Scientist: The target is a DUF4298 domain-containing protein from an unclassified Streptococcus: METIEHIKQMEKTLNQGEKSLSQTLDNLEEIQQNLDHYQTLFAYYQSPEWFEHFALDEQGKLPVDLPRGVLSEDGIYNFLATYVSLADKLKEVSDKMSQKLDELRPKD

The starting design is a 77-residue minibinder: NETQDRVLSYQIAFVISPTRLFADHGQFEGAFARWRKGIRAAGQIENPEIRRFFEDELADLREEVERQEREYREANQ

In silico complex, binder last:
């Protein structure tokens, strides 16, 4: 009974862990492939082109159904905050995982 | 917190260039809107040396934009 419960707990940890880590790896691969696109987006917010597009929106010259969160004052600005926050979190978690892996090494 | 200050520092740097760009194109309302994001973010920085650095830089930027705006108004009178 105690042995069976221990096996069940380990199986649950394994299955949830495999799912969690695999989804995270997929997301990180997507981020890595899009880093240049994010740089283009940041450059757009800093550019005269953004200003020109913002003016078109103010003049009512853009289609009313066009998604235009990128022309808000906060959209790209807040995305940069998310980007920097994630970069810091990834370093933190990577360091902790490395410490846990070191605990598995044979001791001299 | 160092992560929060680092995020804020990137956000401040991110709006300085467009503040100048808007002012250079005579779009002073836009320039001040970007500047206000910067000064609000600087006020949230916890490290006082980093906060002072950005507040001083943004104060200089504001003076520059205000001078450009006065010159623009005078040239268009």
């Amino acid at each position: 009974m105690e042995t069976i419960e221990h096996i069940k707990q380990m199986e649950k940890t394994l299955n949830q862990g495999e799912k969690s880590l695999s989804q995270t790896l997929d997301n990180l691969e997507e981020i890595q492939q899009n880093l240049d696109h994010y740089q283009t987006l940041f450059a757009y917010y800093q550019s005269p082109e953004w200003f020109e597009h913002f003016a078109l929106d103010e003049q009512g010259k853009l289609p009313v159904d066009l998604p235009r969160g990128v022309l808000s004052e906060d959209g790209i600005y807040n995305f940069l905050a998310t980007y920097v926050s994630l970069a810091d979190k990834l370093k933190e978690v990577s360091d902790k995982m490395s410490q846990k892996l070191d605990e598995l090494r044979p001791k001299d | 917190n160092e992560t929060q200050d680092r995020v804020l520092s990137y956000q401040i740097a991110f709006v300085i260039s467009p503040t100048r760009l808007f002012a250079d194109h005579g779009q002073f309302e836009g320039a001040f809107a970007r500047w206000r994001k910067g000064i609000r973010a600087a006020g949230q920085i916890e490290n006082p040396e980093i906060r002072r650095f950005f507040e001083d830089e943004l104060a200089d930027l504001r003076e520059e934009v205000e001078r450009q705006e006065r010159e623009y108004r005078e040239a268009n009178q």

Where do they meet?

Colleague: The binder's first helix crosses a mostly helical site, from target D88 past V84, L80, Y77 and Q46 to the aromatic W50 and F51. Its second helix brings R34 and K37 toward the target's acidic E73 and D74. The structures and the effects on binding are all computational predictions, not measured in any experiment.

Scientist: What does F14L/S17E do in the binder's first helix?

Colleague: It is expected to enhance affinity and becomes the template, the design we build on and compare against. Leucine keeps target Y45, Q46, Y77 and L80 while giving up F42 and I76. Glutamate reaches Q46, where serine had no steady partner. Either replacement could be responsible.

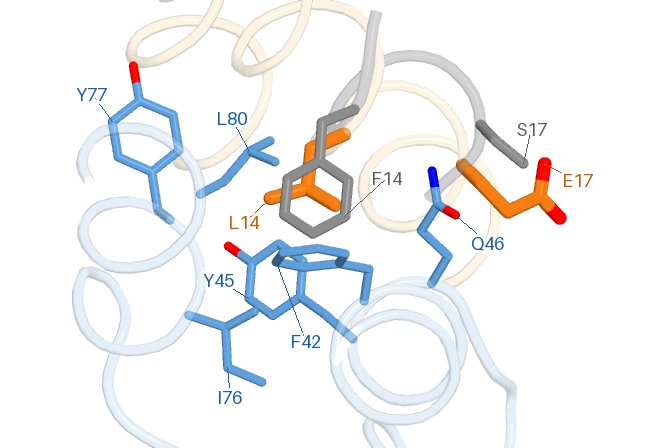
F14L/S17E beside target Y45, Q46, Y77 and L80, with old side chains gray, new ones orange and target residues blue. Here and below, any dashes link polar atoms that lie close in one sampled model; the text follows the consensus of the predictions, so the two can differ.

Scientist: And Y10V/Q11Y, a turn earlier?

Colleague: That mutant comes out behind in the prediction. The shorter valine retains target L80 but loses V84. Y11 lies against target E73 and Y77, without glutamine's hydrogen bond to the Y77 backbone. Binder L14 and V15 also lose packing, so the cost may be shared.

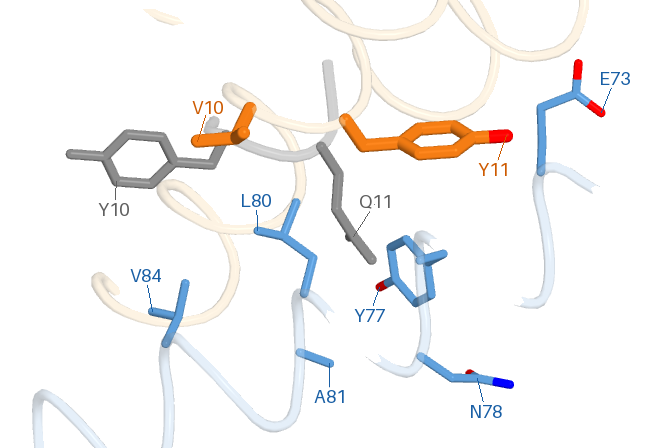
Y10V/Q11Y with target E73, Y77, L80 and V84.

Scientist: What about L21F/A41L, one in each helix?

Colleague: Predicted affinity falls sharply. In the template, L21 rests on target S47 and P48, and A41 grazes target Y77. Larger side chains might crowd these spots, but the mutant cannot be placed reliably, so its contacts are unknown.

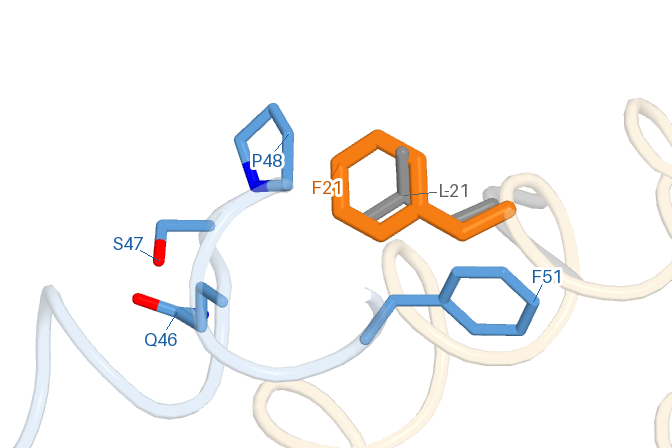
L21F with target S47, P48 and F51.

Scientist: How does Q27K/A41G fare?

Colleague: The prediction is about level, so the template stays. Lysine in the binder's loop meets target F51 as glutamine does. Glycine gives up alanine's faint touch on target Y77, which apparently contributes little.

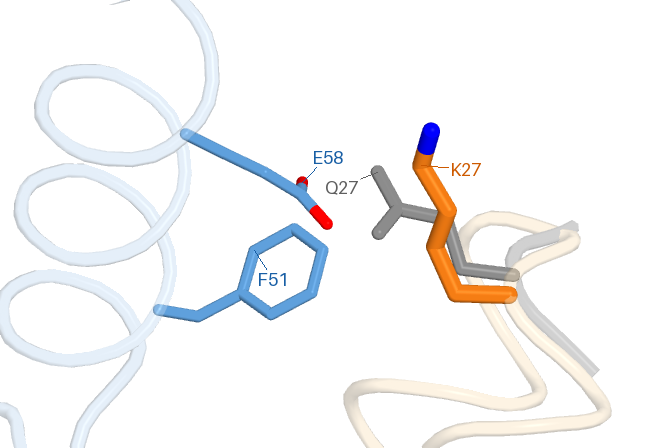
Q27K near target F51 and E58.

Scientist: And A41F alone?

Colleague: It is expected to reduce affinity. The ring does pack against target Y77, but binder Q11 loses its packing there, and binder A13 and P18 lose contacts with target Q46. Bulk here seems to disturb more than it adds.

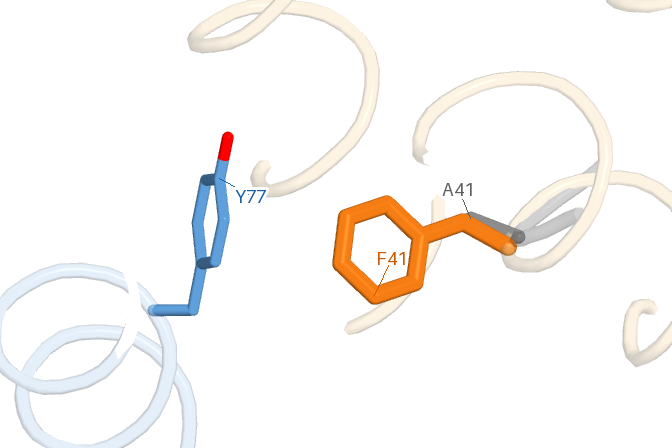
A41F beside target Y77.

Scientist: What happens with H25R/K37Y?

Colleague: The prediction puts it behind the template. Arginine preserves histidine's contact with target F51. Tyrosine lies against target D74 and Y77 but, being uncharged, cannot replace lysine's salt bridge to D74. That is a plausible cost, though binder F22 and Q27 also lose contacts.

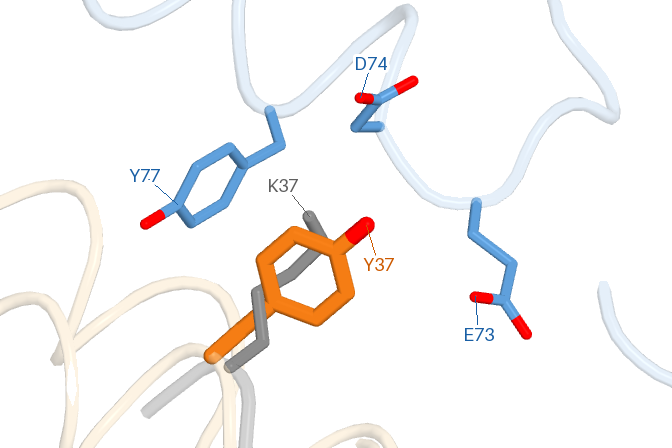
K37Y with target E73, D74 and Y77.

Scientist: What of T3L/L14P in the first helix?

Colleague: A large loss of affinity is expected, and no dependable bound arrangement emerges. Leucine lacks the hydroxyl of T3, which hydrogen-bonds to target D88. Proline removes the leucine seated among target Y45, Q46, Y77 and L80 and, having no backbone NH, may distort the helix.

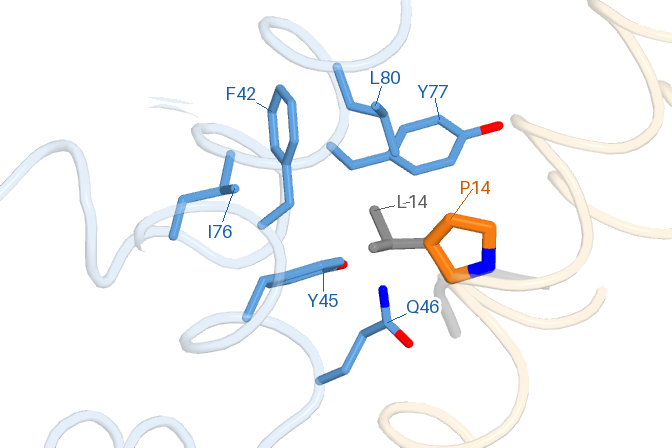
L14P among target Y45, Q46, Y77 and L80.

Scientist: Does E17Q change anything?

Colleague: Predicted affinity is essentially unchanged, and E17 stays. Both side chains lie against target Q46, suggesting that the charge is dispensable. Binder A13 loses its backbone hydrogen bond to Q46 at no apparent cost.

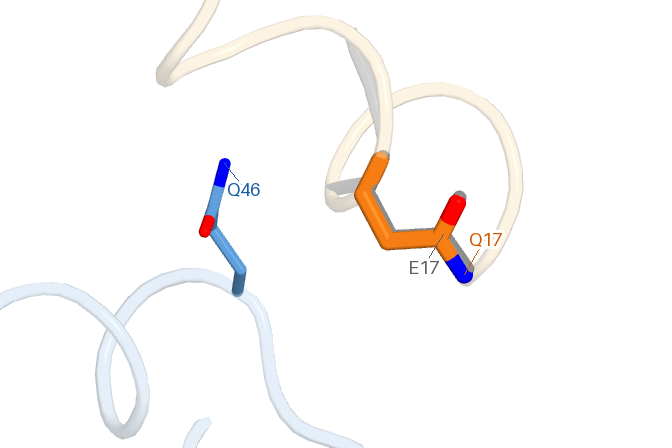
E17Q beside target Q46.

Scientist: And R34E, reversing a charge in the second helix?

Colleague: It ties in the prediction and is not kept. The template's arginine only brushes target W50 and F54, while glutamate hydrogen-bonds to target Y45. Binder K37 gains hydrogen bonds to Y45 and the target's E73 backbone but stops packing against Y77. These shifts may cancel.

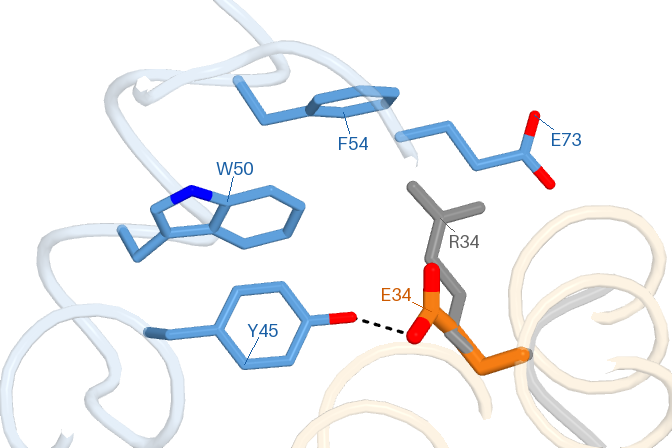
R34E with target Y45, W50, F54 and E73.

Scientist: What does L21I do?

Colleague: This mutant comes out ahead in the prediction and becomes the template. Isoleucine holds on to target S47 and P48 and also reaches F51. It is the same size as leucine but branches nearer the backbone, so the gain probably reflects shape.

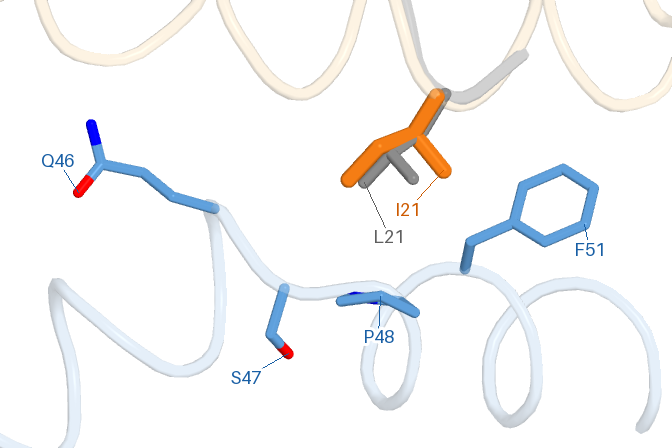
L21I with target S47, P48 and F51.

Scientist: How about Y10E/Q27A?

Colleague: The pair is expected to enhance affinity, and both join the template. E10 meets target L80 and V84 as tyrosine did, presumably through its methylene groups, and alanine still touches target F51. With the same partners before and after, the contacts do not explain the gain.

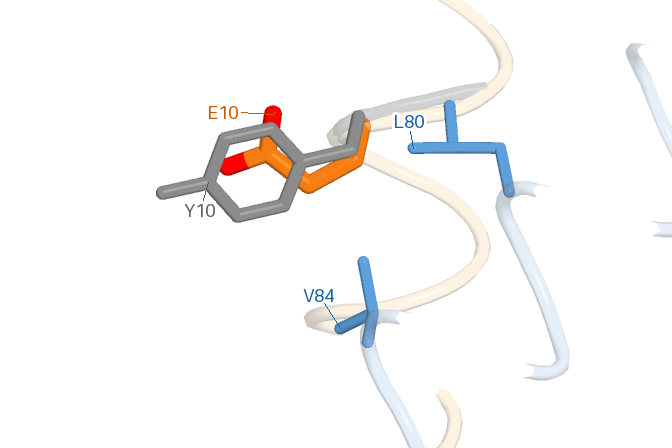
Y10E beside target L80 and V84.

Scientist: And L14I/F22V?

Colleague: It falls far behind in the prediction. I14 trades target Y77 for F42. Binder F22 spans target W50, F51 and F54, whereas valine reaches only F51, and binder A27 loses F51 as well. Uncovering that aromatic patch is a likely cost, though neither replacement is examined alone.

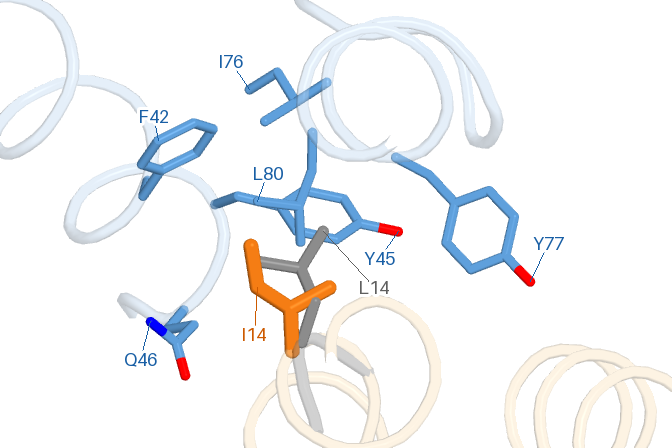
L14I among target F42, Y45, Q46, Y77 and L80.

Scientist: What about I21F/F22W, enlarging two neighbors?

Colleague: This is expected to reduce affinity greatly. F21 keeps target P48 and F51 but loses S47, while tryptophan meets the same aromatic residues as F22. Both mutants containing F21 fare badly, hinting that a ring fits poorly there, but each carries another replacement.

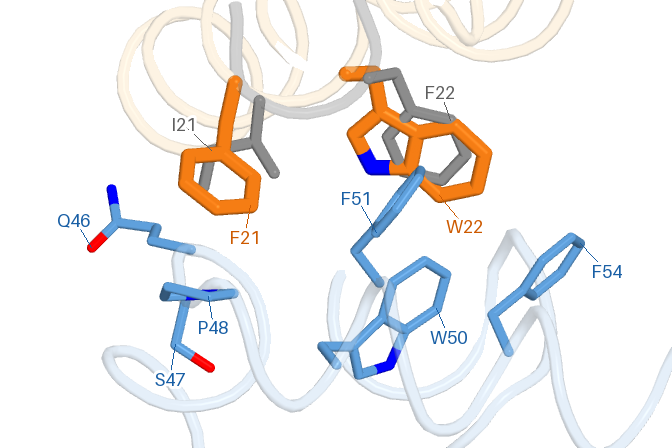
I21F/F22W with target S47, P48, W50, F51 and F54.

Scientist: How does V7F/E17Q compare?

Colleague: It trails the template by a wide predicted margin. F7 keeps target V84 but swaps A81 for A87, and target D88 loses its hydrogen bond with binder T3 and its salt bridge with R6. Q17 still meets target Q46. Since E17Q alone is neutral on an earlier template, the bulky ring is the likelier cause.

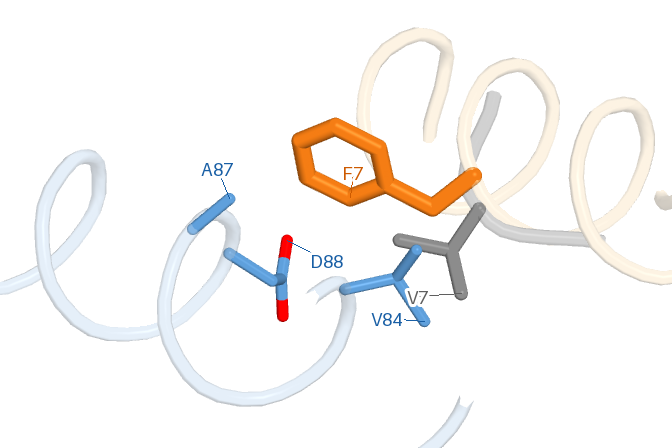
V7F near target V84, A87 and D88, with the old binder laid onto the new pose.

Scientist: And A13L/P18L/K37N?

Colleague: Much weaker binding is predicted, with no trustworthy placement on the target. In the template, A13 skims target Q46, P18 sits against Y45 and Q46, and K37 pairs with D74. Asparagine removes that charge pairing and the leucines may crowd the site, but their effects cannot be separated.

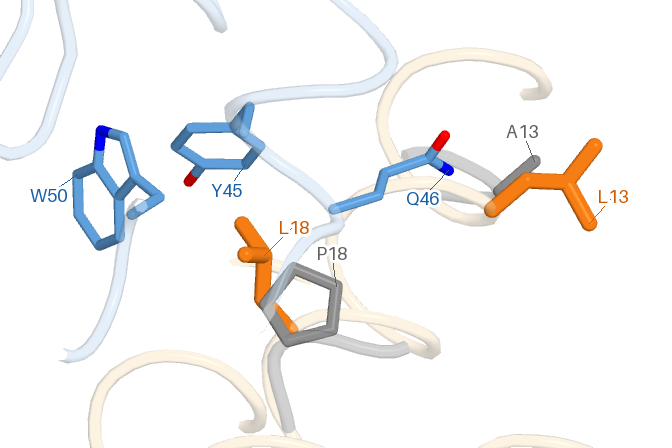
A13L/P18L near target Y45, Q46 and W50, with the mutant laid onto the earlier design's pose.

Scientist: What does A13R do by itself?

Colleague: The prediction hardly moves, so alanine stays. Arginine finds no steady partner in place of alanine's light touch on target Q46, although binder L14 picks up target I76. The long side chain may simply extend into solvent.

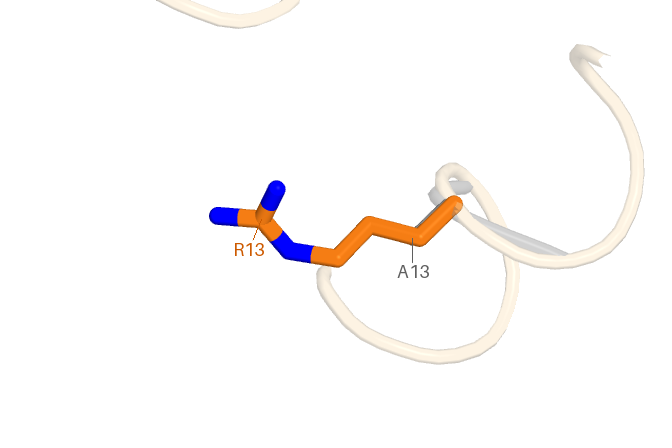
A13R, with no target residue close enough to be drawn.

Scientist: And T19I/D24E/G38V, across both helices?

Colleague: It is expected to enhance affinity and becomes the template. None of these positions steadily contacts the target, before or after. Elsewhere, binder L14 gains a backbone hydrogen bond to target Q46, and K37 a salt bridge to target E73, while binder R6, L14 and R34 lose some packing. The helices may settle differently, but the contacts leave the cause open.

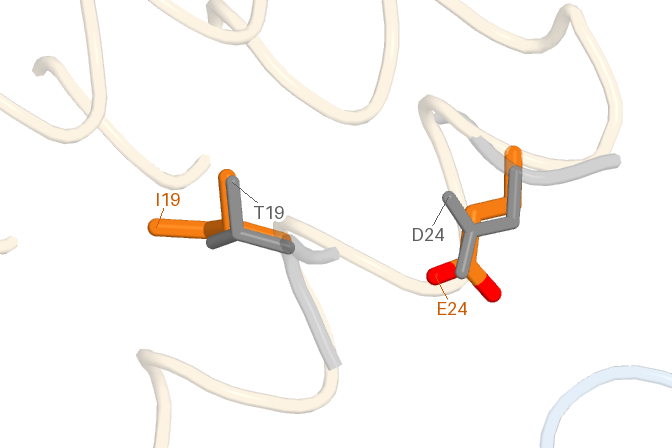
T19I/D24E, with no target residue near enough to be drawn.

Scientist: Which design is best overall?

Colleague: That template, carrying Y10E/F14L/S17E/T19I/L21I/D24E/Q27A/G38V. It comes out far ahead of the start in the prediction, with a confidently modeled interface: NETQDRVLSEQIALVIEPIRIFAEHGAFEGAFARWRKVIRAAGQIENPEIRRFFEDELADLREEVERQEREYREANQ

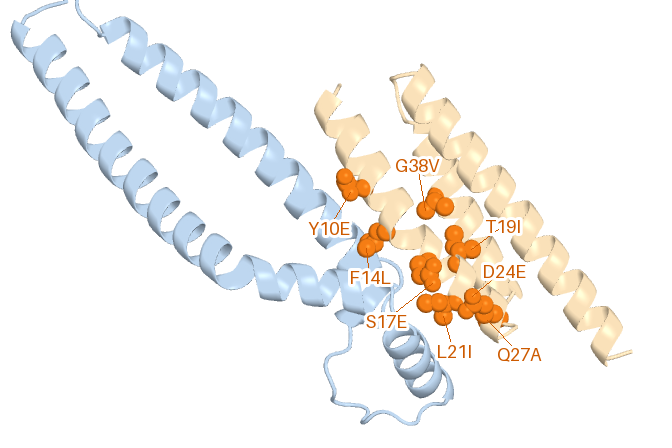
The final complex, with the target pale blue, the binder pale orange and side chains that differ from the start as orange spheres.

Scientist: So what does this target want from a binder?

Colleague: The predictions favor a helix with well-fitted nonpolar side chains: a compact V7 against target A81 and V84, L14 among Y45, Q46, I76 and L80, P18 beside Y45 and Q46, a branched I21 over S47, P48 and F51, and an aromatic F22 across W50, F51 and F54. They also favor keeping polar anchors: binder T3 and R6 at target D88, Q11 at the Y77 backbone, and a positive K37 beside E73 and D74. Many of these preferences rest on combined replacements.

Binder positions 13, 17, 27 and 34 tolerate changes of charge. The predictions argue against extra bulk at 41 and, less certainly, against rings at 7 or 21, proline at 14, a small side chain at 22 and loss of the charge at 37.